User: The target is a response regulator from Noviherbaspirillum: MATHDAPGVQAHRLLLVDDDPDLLEITFELLSAYGFDVTAASSAEAALAILQDRNDFEILLSDVVMPGMSGLQLAYKARELHPQLKIILVSGYPNPAIESGHGYLGDFEFLEKPYRVDDILRLADEG

The starting design is a 65-residue minibinder: SRLLRRAIRVAPLFRRVAERYERFRRRAAASGASPEEIRRDEQRFQTARIFFEEFMDKFLRELRQ

Structure prediction before any mutation:
Amino acid sequence: MATHDAPGVQAHRLLLVDDDPDLLEITFELLSAYGFDVTAASSAEAALAILQDRNDFEILLSDVVMPGMSGLQLAYKARELHPQLKIILVSGYPNPAIESGHGYLGDFEFLEKPYRVDDILRLADEG
Amino acid sequence: SRLLRRAIRVAPLFRRVAERYERFRRRAAASGASPEEIRRDEQRFQTARIFFEEFMDKFLRELRQ
């Protein structure tokens, strides 16, 4: 019996953004091992340049607090460029607006540090 | 074997993160660090530790297969 869903593999294409080079690489390896097609960026500015050049990402996963452009600023720009992109922001605070100094958060998903790969898998499969 | 190659890369990365955390703890004890610096460094280490543990658990499960 054929299903409407293809069996096997739809690798979620994920843009990972973190200014900590060791954590960026560990996270890259973990997510890749779980089947994500990961592209890594070490700054919000680098991530934005990638998003201006490509439109095939399903997920943006970014820290909120980074030098220069914040992950929240990146998220607003990314939503403008890619209305369907799933945006997940990671913060060391329960309220990312306080940490970033921004008053309104929009329709982004948020995770508190430390988080687990299961949190990302769950959010990737949601709606 | 791709998973083995990732394990070879991840183990020294986590070792480097753990060494960085230990150096920070010594510096903070000697000269003081703000509570925010301490919290942020701890969160980075705990995130890396959890990710390393999740990676190694996945690696070991797949070796049994």

Where do they meet?

Reply: The binder's first helix faces an acidic stretch of the target, including Asp22, Glu25 and Glu29. Its second helix crosses the target's Leu23, Thr27 and Leu30, and the loops around Gly92 and Pro114. All structures and binding effects here are computed predictions, not measurements.

User: Does swapping the binder's arginine 6 to asparagine gain or lose affinity?

Reply: It is predicted to lose affinity. Arg6, in the first helix, forms a salt bridge with the target's Glu29 and rests against Ser32 and Ala33. The shorter, neutral asparagine reaches only Ala33, so the lost charge pairing is a likely cause.

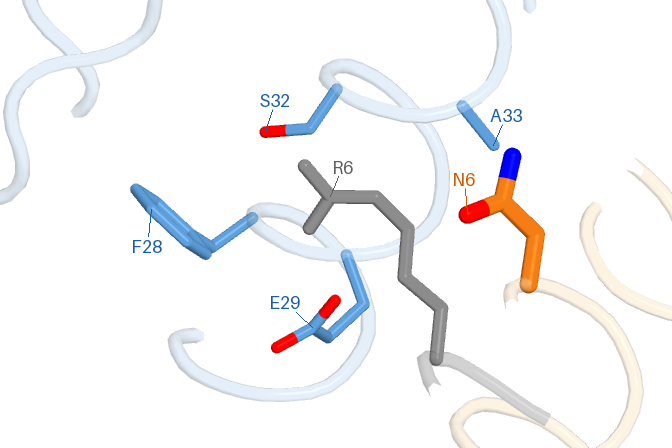
Arginine 6 to asparagine near the target's Glu29, Ser32 and Ala33, with the old side chain gray, the new one orange and target residues blue. Only one of the repeated predictions is pictured each time, with dashes for its possible hydrogen bonds; the discussion ignores those that don't recur across predictions.

User: Is threonine 47 to tryptophan, in the second helix, likely to harm binding?

Reply: Yes, the predicted harm is large. Thr47 touches the target's Leu23, and tryptophan adds Val90, Lys113, Pro114 and Tyr115. But the binder's Gln46 loses Pro114, while Ile50 and Phe51 lose Arg116. The bulky ring may be pushing its neighbours off the target.

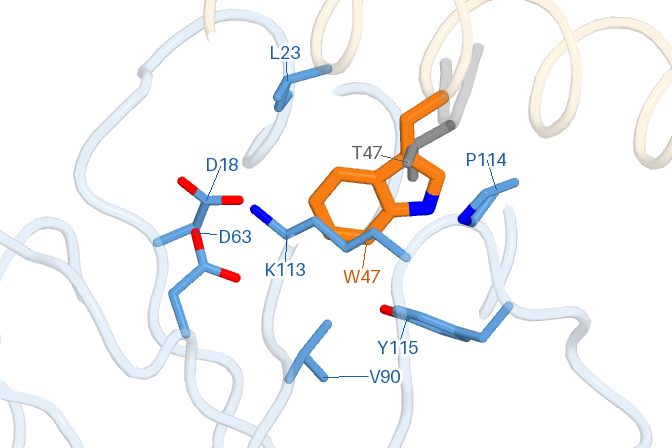
Threonine 47 to tryptophan among the target's Leu23, Val90, Lys113, Pro114 and Tyr115.

User: In what direction, if any, would arginine 39 to threonine move binding?

Reply: Predicted binding stays about where it is. Arg39, early in the second helix, hydrogen-bonds to the backbone of the target's Gly92 and leans on Tyr93. Threonine makes no lasting contact, which suggests those interactions are dispensable.

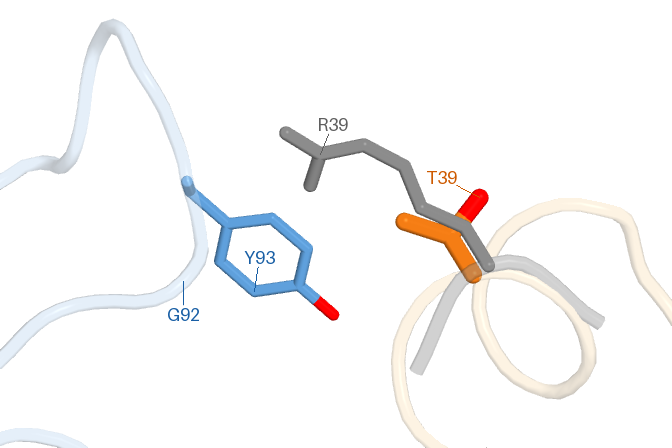
Arginine 39 to threonine beside the target's Gly92 and Tyr93.

User: I'm considering arginine 16 to glutamine. Is that better or worse than the running best?

Reply: Neither; predicted binding is about the same. In the first helix, Arg16's salt bridge with the target's Asp22 becomes a hydrogen bond. A long, neutral polar side chain apparently serves here too.

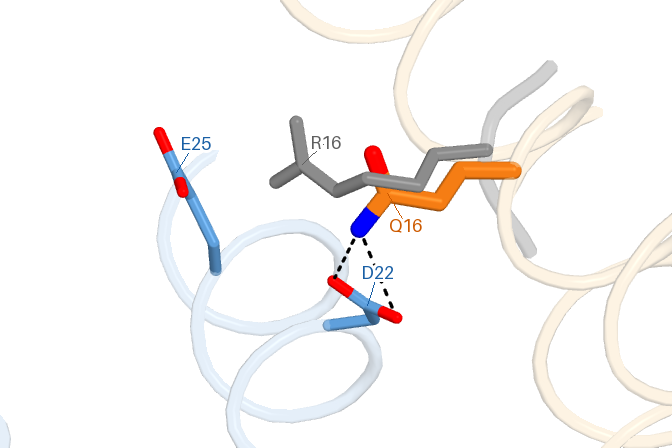
Arginine 16 to glutamine near the target's Asp22 and Glu25.

User: True or false: with isoleucine 50 to glutamate, the binder no longer binds as well.

Reply: False; it is expected to bind about as well. Ile50, in the second helix, touches the target's Pro114 and Arg116, and glutamate keeps only Pro114. Gains elsewhere, including a salt bridge from the binder's Arg16 to the target's Glu25, may offset the loss.

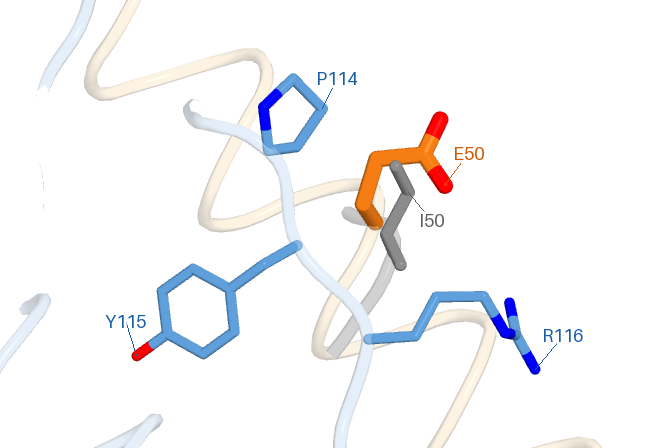
Isoleucine 50 to glutamate by the target's Pro114, Tyr115 and Arg116.

User: Does a design with arginine 16 to valine, arginine 20 to proline and glutamate 54 to arginine hold on more tightly?

Reply: Seemingly not; it is predicted to fare far worse, with no reliable bound arrangement. In the running best, Arg16 and Arg20 pair with the target's Asp22, Arg20 also with Asp20, and Glu54 with Arg116. The swaps remove those pairings, put proline in a helix and bring like charges together. Any of these could contribute.

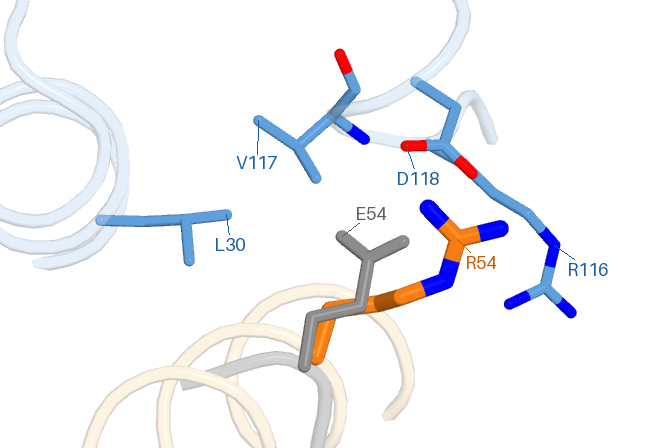
Glutamate 54 to arginine, laid onto the earlier design's pose, near the target's Leu30, Arg116, Val117 and Asp118.

User: Does alanine 48 to glycine gain or lose affinity?

Reply: Neither; predicted affinity is essentially unchanged. Ala48, in the second helix, only grazes the target's Leu23 and Ile26, and glycine still brushes Leu23. The methyl group seems to add little.

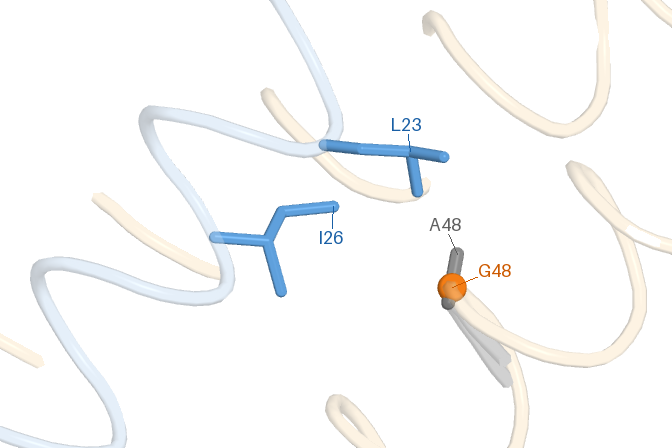
Alanine 48 to glycine near the target's Leu23 and Ile26.

User: Is glutamine 46 to glutamate likely to be harmful?

Reply: No, it is predicted to be neutral. Either side chain lies against the target's Pro114 from the second helix. Their shapes are similar, and this contact seems indifferent to the added charge.

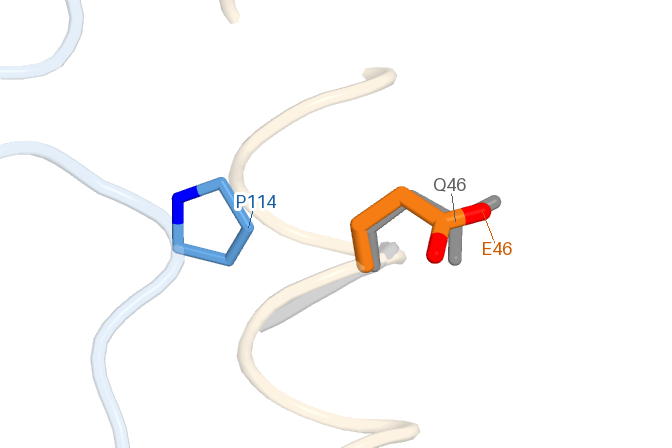
Glutamine 46 to glutamate beside the target's Pro114.

User: Which way, if at all, would glutamate 54 to glutamine move binding?

Reply: Upward, in the prediction, so this design replaces the start as the running best. Glu54, in the second helix, has a salt bridge with the target's Arg116 and a hydrogen bond to Val117's backbone. Glutamine gives up the salt bridge, keeps the backbone bond, adds one to Tyr115's backbone and touches Leu30. An amide can donate as well as accept hydrogen bonds, which may suit this spot.

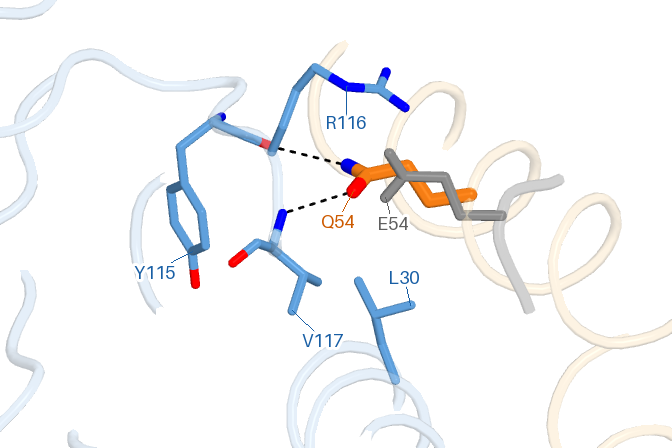
Glutamate 54 to glutamine among the target's Leu30, Tyr115, Arg116 and Val117.

User: Would arginine 16 to asparagine bind better or worse than that new running best?

Reply: Worse; predicted binding drops. The salt bridge with the target's Asp22 goes, and asparagine scarcely reaches that residue. Glutamine, one carbon longer, manages a hydrogen bond in the earlier design, so reach may matter more than charge.

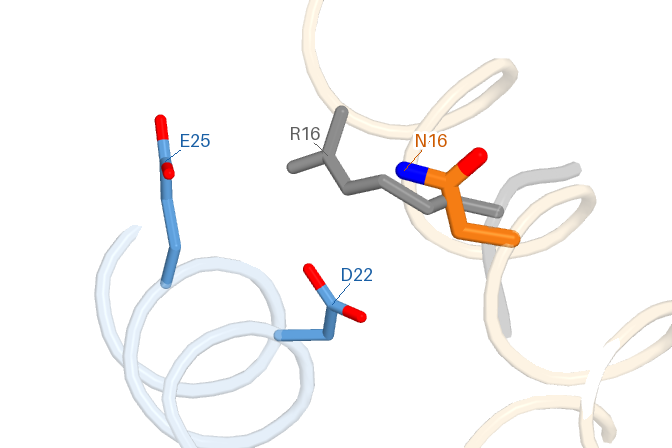
Arginine 16 to asparagine near the target's Asp22 and Glu25.

User: True or false: phenylalanine 51 to histidine weakens binding.

Reply: False; it is predicted to bind better, and joins Gln54 in the running best. Phe51, in the second helix, nestles against the target's Thr27, Leu30 and Tyr115. Histidine keeps those contacts and hydrogen-bonds to Thr27 and Tyr115's backbone, although the binder's Gln54 loses its own bond to that backbone. A polar ring plausibly satisfies groups that phenylalanine can only cover.

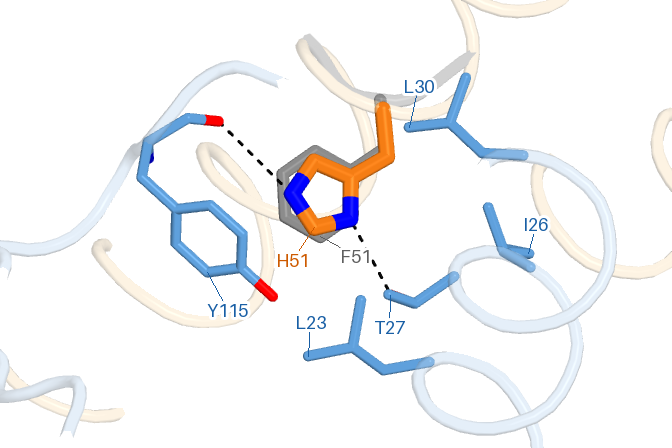
Phenylalanine 51 to histidine among the target's Leu23, Ile26, Thr27, Leu30 and Tyr115.

User: Does lysine 58 to glutamate tighten the hold?

Reply: Seemingly not; the modelled grip stays similar. Lys58, late in the second helix, touches the target's Ala33 and Tyr34, and glutamate retains Tyr34. Neither forms a salt bridge, which may be why reversing the charge matters little.

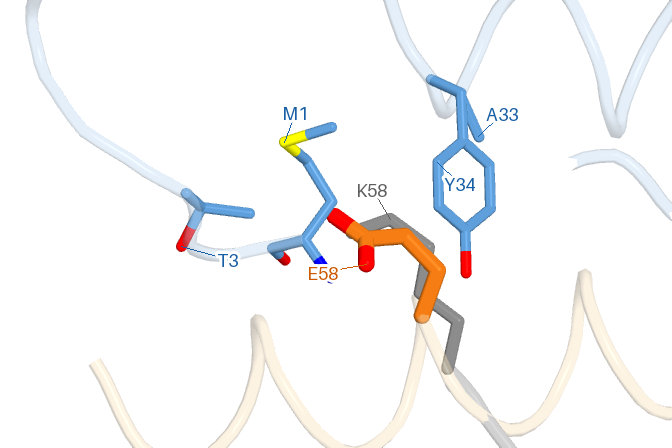
Lysine 58 to glutamate near the target's Ala33 and Tyr34.

User: Does leucine 13 to tyrosine gain or lose affinity?

Reply: Neither, by prediction. Leu13, in the first helix, sits against the target's Glu25 and Ile26, and tyrosine extends to Asp22. The larger ring covers more of this acidic patch without pairing with its charges, apparently to no advantage.

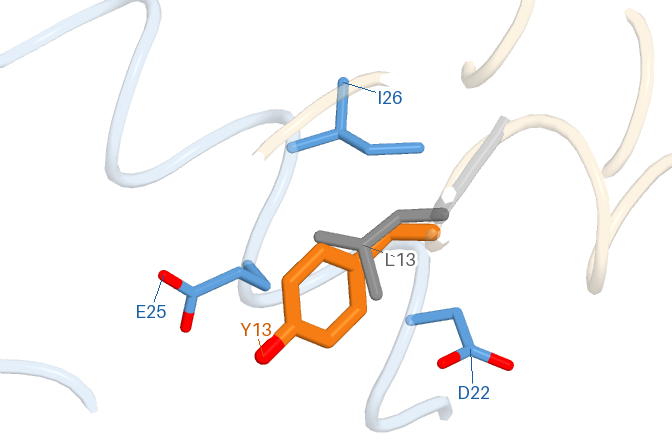
Leucine 13 to tyrosine beside the target's Asp22, Glu25 and Ile26.

User: Are proline 12 to arginine, leucine 13 to arginine and arginine 64 to alanine likely to be harmful together?

Reply: No, they are predicted to be beneficial, and all three join the running best. Arg13 keeps leucine's contacts and adds salt bridges with the target's Asp22 and Glu25. Positions 12 and 64 have no sustained target contact before or after, though removing proline may steady the first helix. The new charge pairing is a plausible explanation, but no design isolates it.

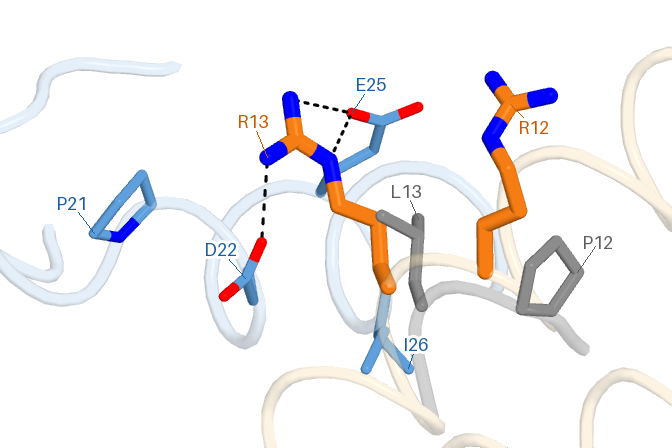
Leucine 13 to arginine and proline 12 to arginine near the target's Pro21, Asp22, Glu25 and Ile26.

User: Where would glutamine 43 to lysine, threonine 47 to alanine and alanine 48 to asparagine take binding?

Reply: Downward, according to the prediction. In the second helix, Lys43 loses glutamine's hydrogen bond to the backbone of the target's Gly92, and Ala47 loses threonine's contact with Tyr115. Asn48 gains a bond to Leu23's backbone, but the binder's Arg20 loses its salt bridge with Asp20. The losses seem to outweigh the gain, though no single swap can be blamed.

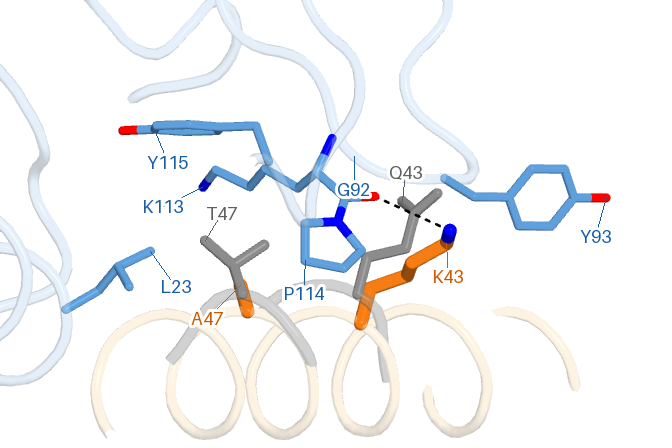
Threonine 47 to alanine and glutamine 43 to lysine near the target's Leu23, Gly92, Lys113, Pro114 and Tyr115.

User: Is a design with arginine 39 to isoleucine, phenylalanine 52 to tyrosine and glutamine 54 to glutamate better or worse than the running best?

Reply: Neither; it is predicted to bind about the same. Ile39 loses the bond to the target's Gly92 and hardly meets Tyr93, while either ring at 52 only skims Ile26. Glu54 regains the Arg116 salt bridge but drops the hydrogen bond that Gln54 now makes to Asp118. Glutamine's earlier advantage may therefore depend on its surroundings, or be masked by the other swaps.

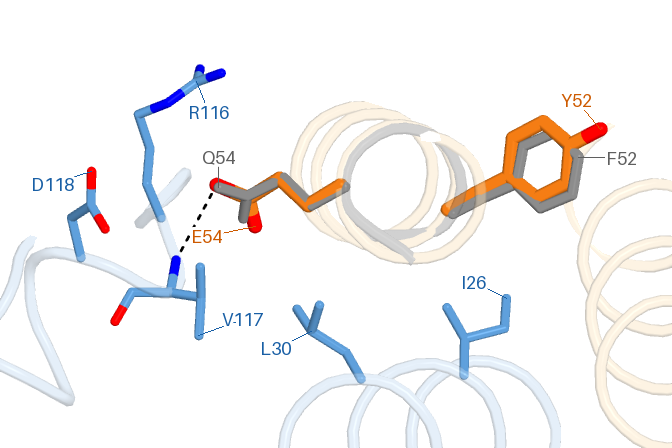
Glutamine 54 to glutamate and phenylalanine 52 to tyrosine near the target's Ile26, Leu30, Arg116, Val117 and Asp118.

User: True or false: arginine 39 to tyrosine leaves the binder weaker.

Reply: False; modelled binding is about as good. Tyrosine lies against the target's Gly92 and Tyr93 without arginine's backbone hydrogen bond, and the binder's Gln43 also loses hold of Gly92. Bonds to this loop again appear optional.

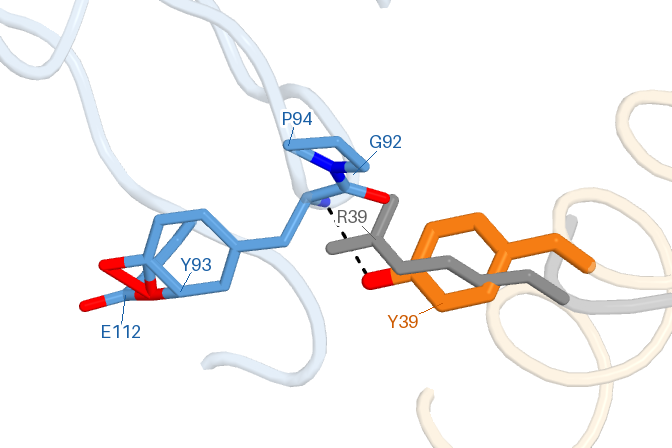
Arginine 39 to tyrosine beside the target's Gly92, Tyr93 and Pro94.

User: Which design is best overall?

Reply: The one carrying proline 12 to arginine, leucine 13 to arginine, phenylalanine 51 to histidine, glutamate 54 to glutamine and arginine 64 to alanine. It is predicted to bind far better than the start, with a confidently modelled interface.

Its sequence is: SRLLRRAIRVARRFRRVAERYERFRRRAAASGASPEEIRRDEQRFQTARIHFEQFMDKFLRELAQ

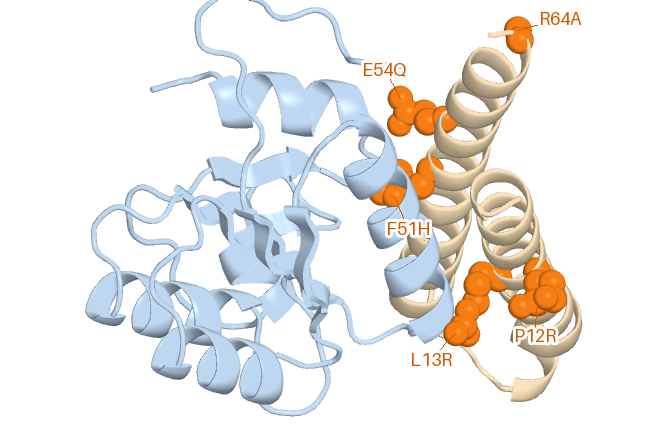
The whole final complex, with the target pale blue, the binder pale orange and side chains that differ from the start as orange spheres.

User: So what does this target want from a binder?

Reply: On the first helix, the predictions favor long, positive side chains facing the target's Asp20, Asp22, Glu25 and Glu29. Arginines at binder positions 6, 9, 13, 16 and 20 supply them, although glutamine also serves at 16.

On the second helix, they favor side chains that combine close packing with hydrogen bonding. His51 engages the target's Thr27 and Tyr115's backbone, and Gln54 reaches Val117's backbone and Asp118, though glutamate there can do comparably. Modestly sized Thr47 fits against Leu23, Pro114 and Tyr115. Binder positions 39, 46, 50 and 58 tolerate the swaps tried, as does 48 for glycine.

The predictions argue against shortening binder position 6 or 16 to asparagine, placing bulky tryptophan at 47, or combining Lys43, Ala47 and Asn48. They also weigh heavily against stripping the arginines from 16 and 20, with proline at 20, while setting an arginine opposite the target's Arg116.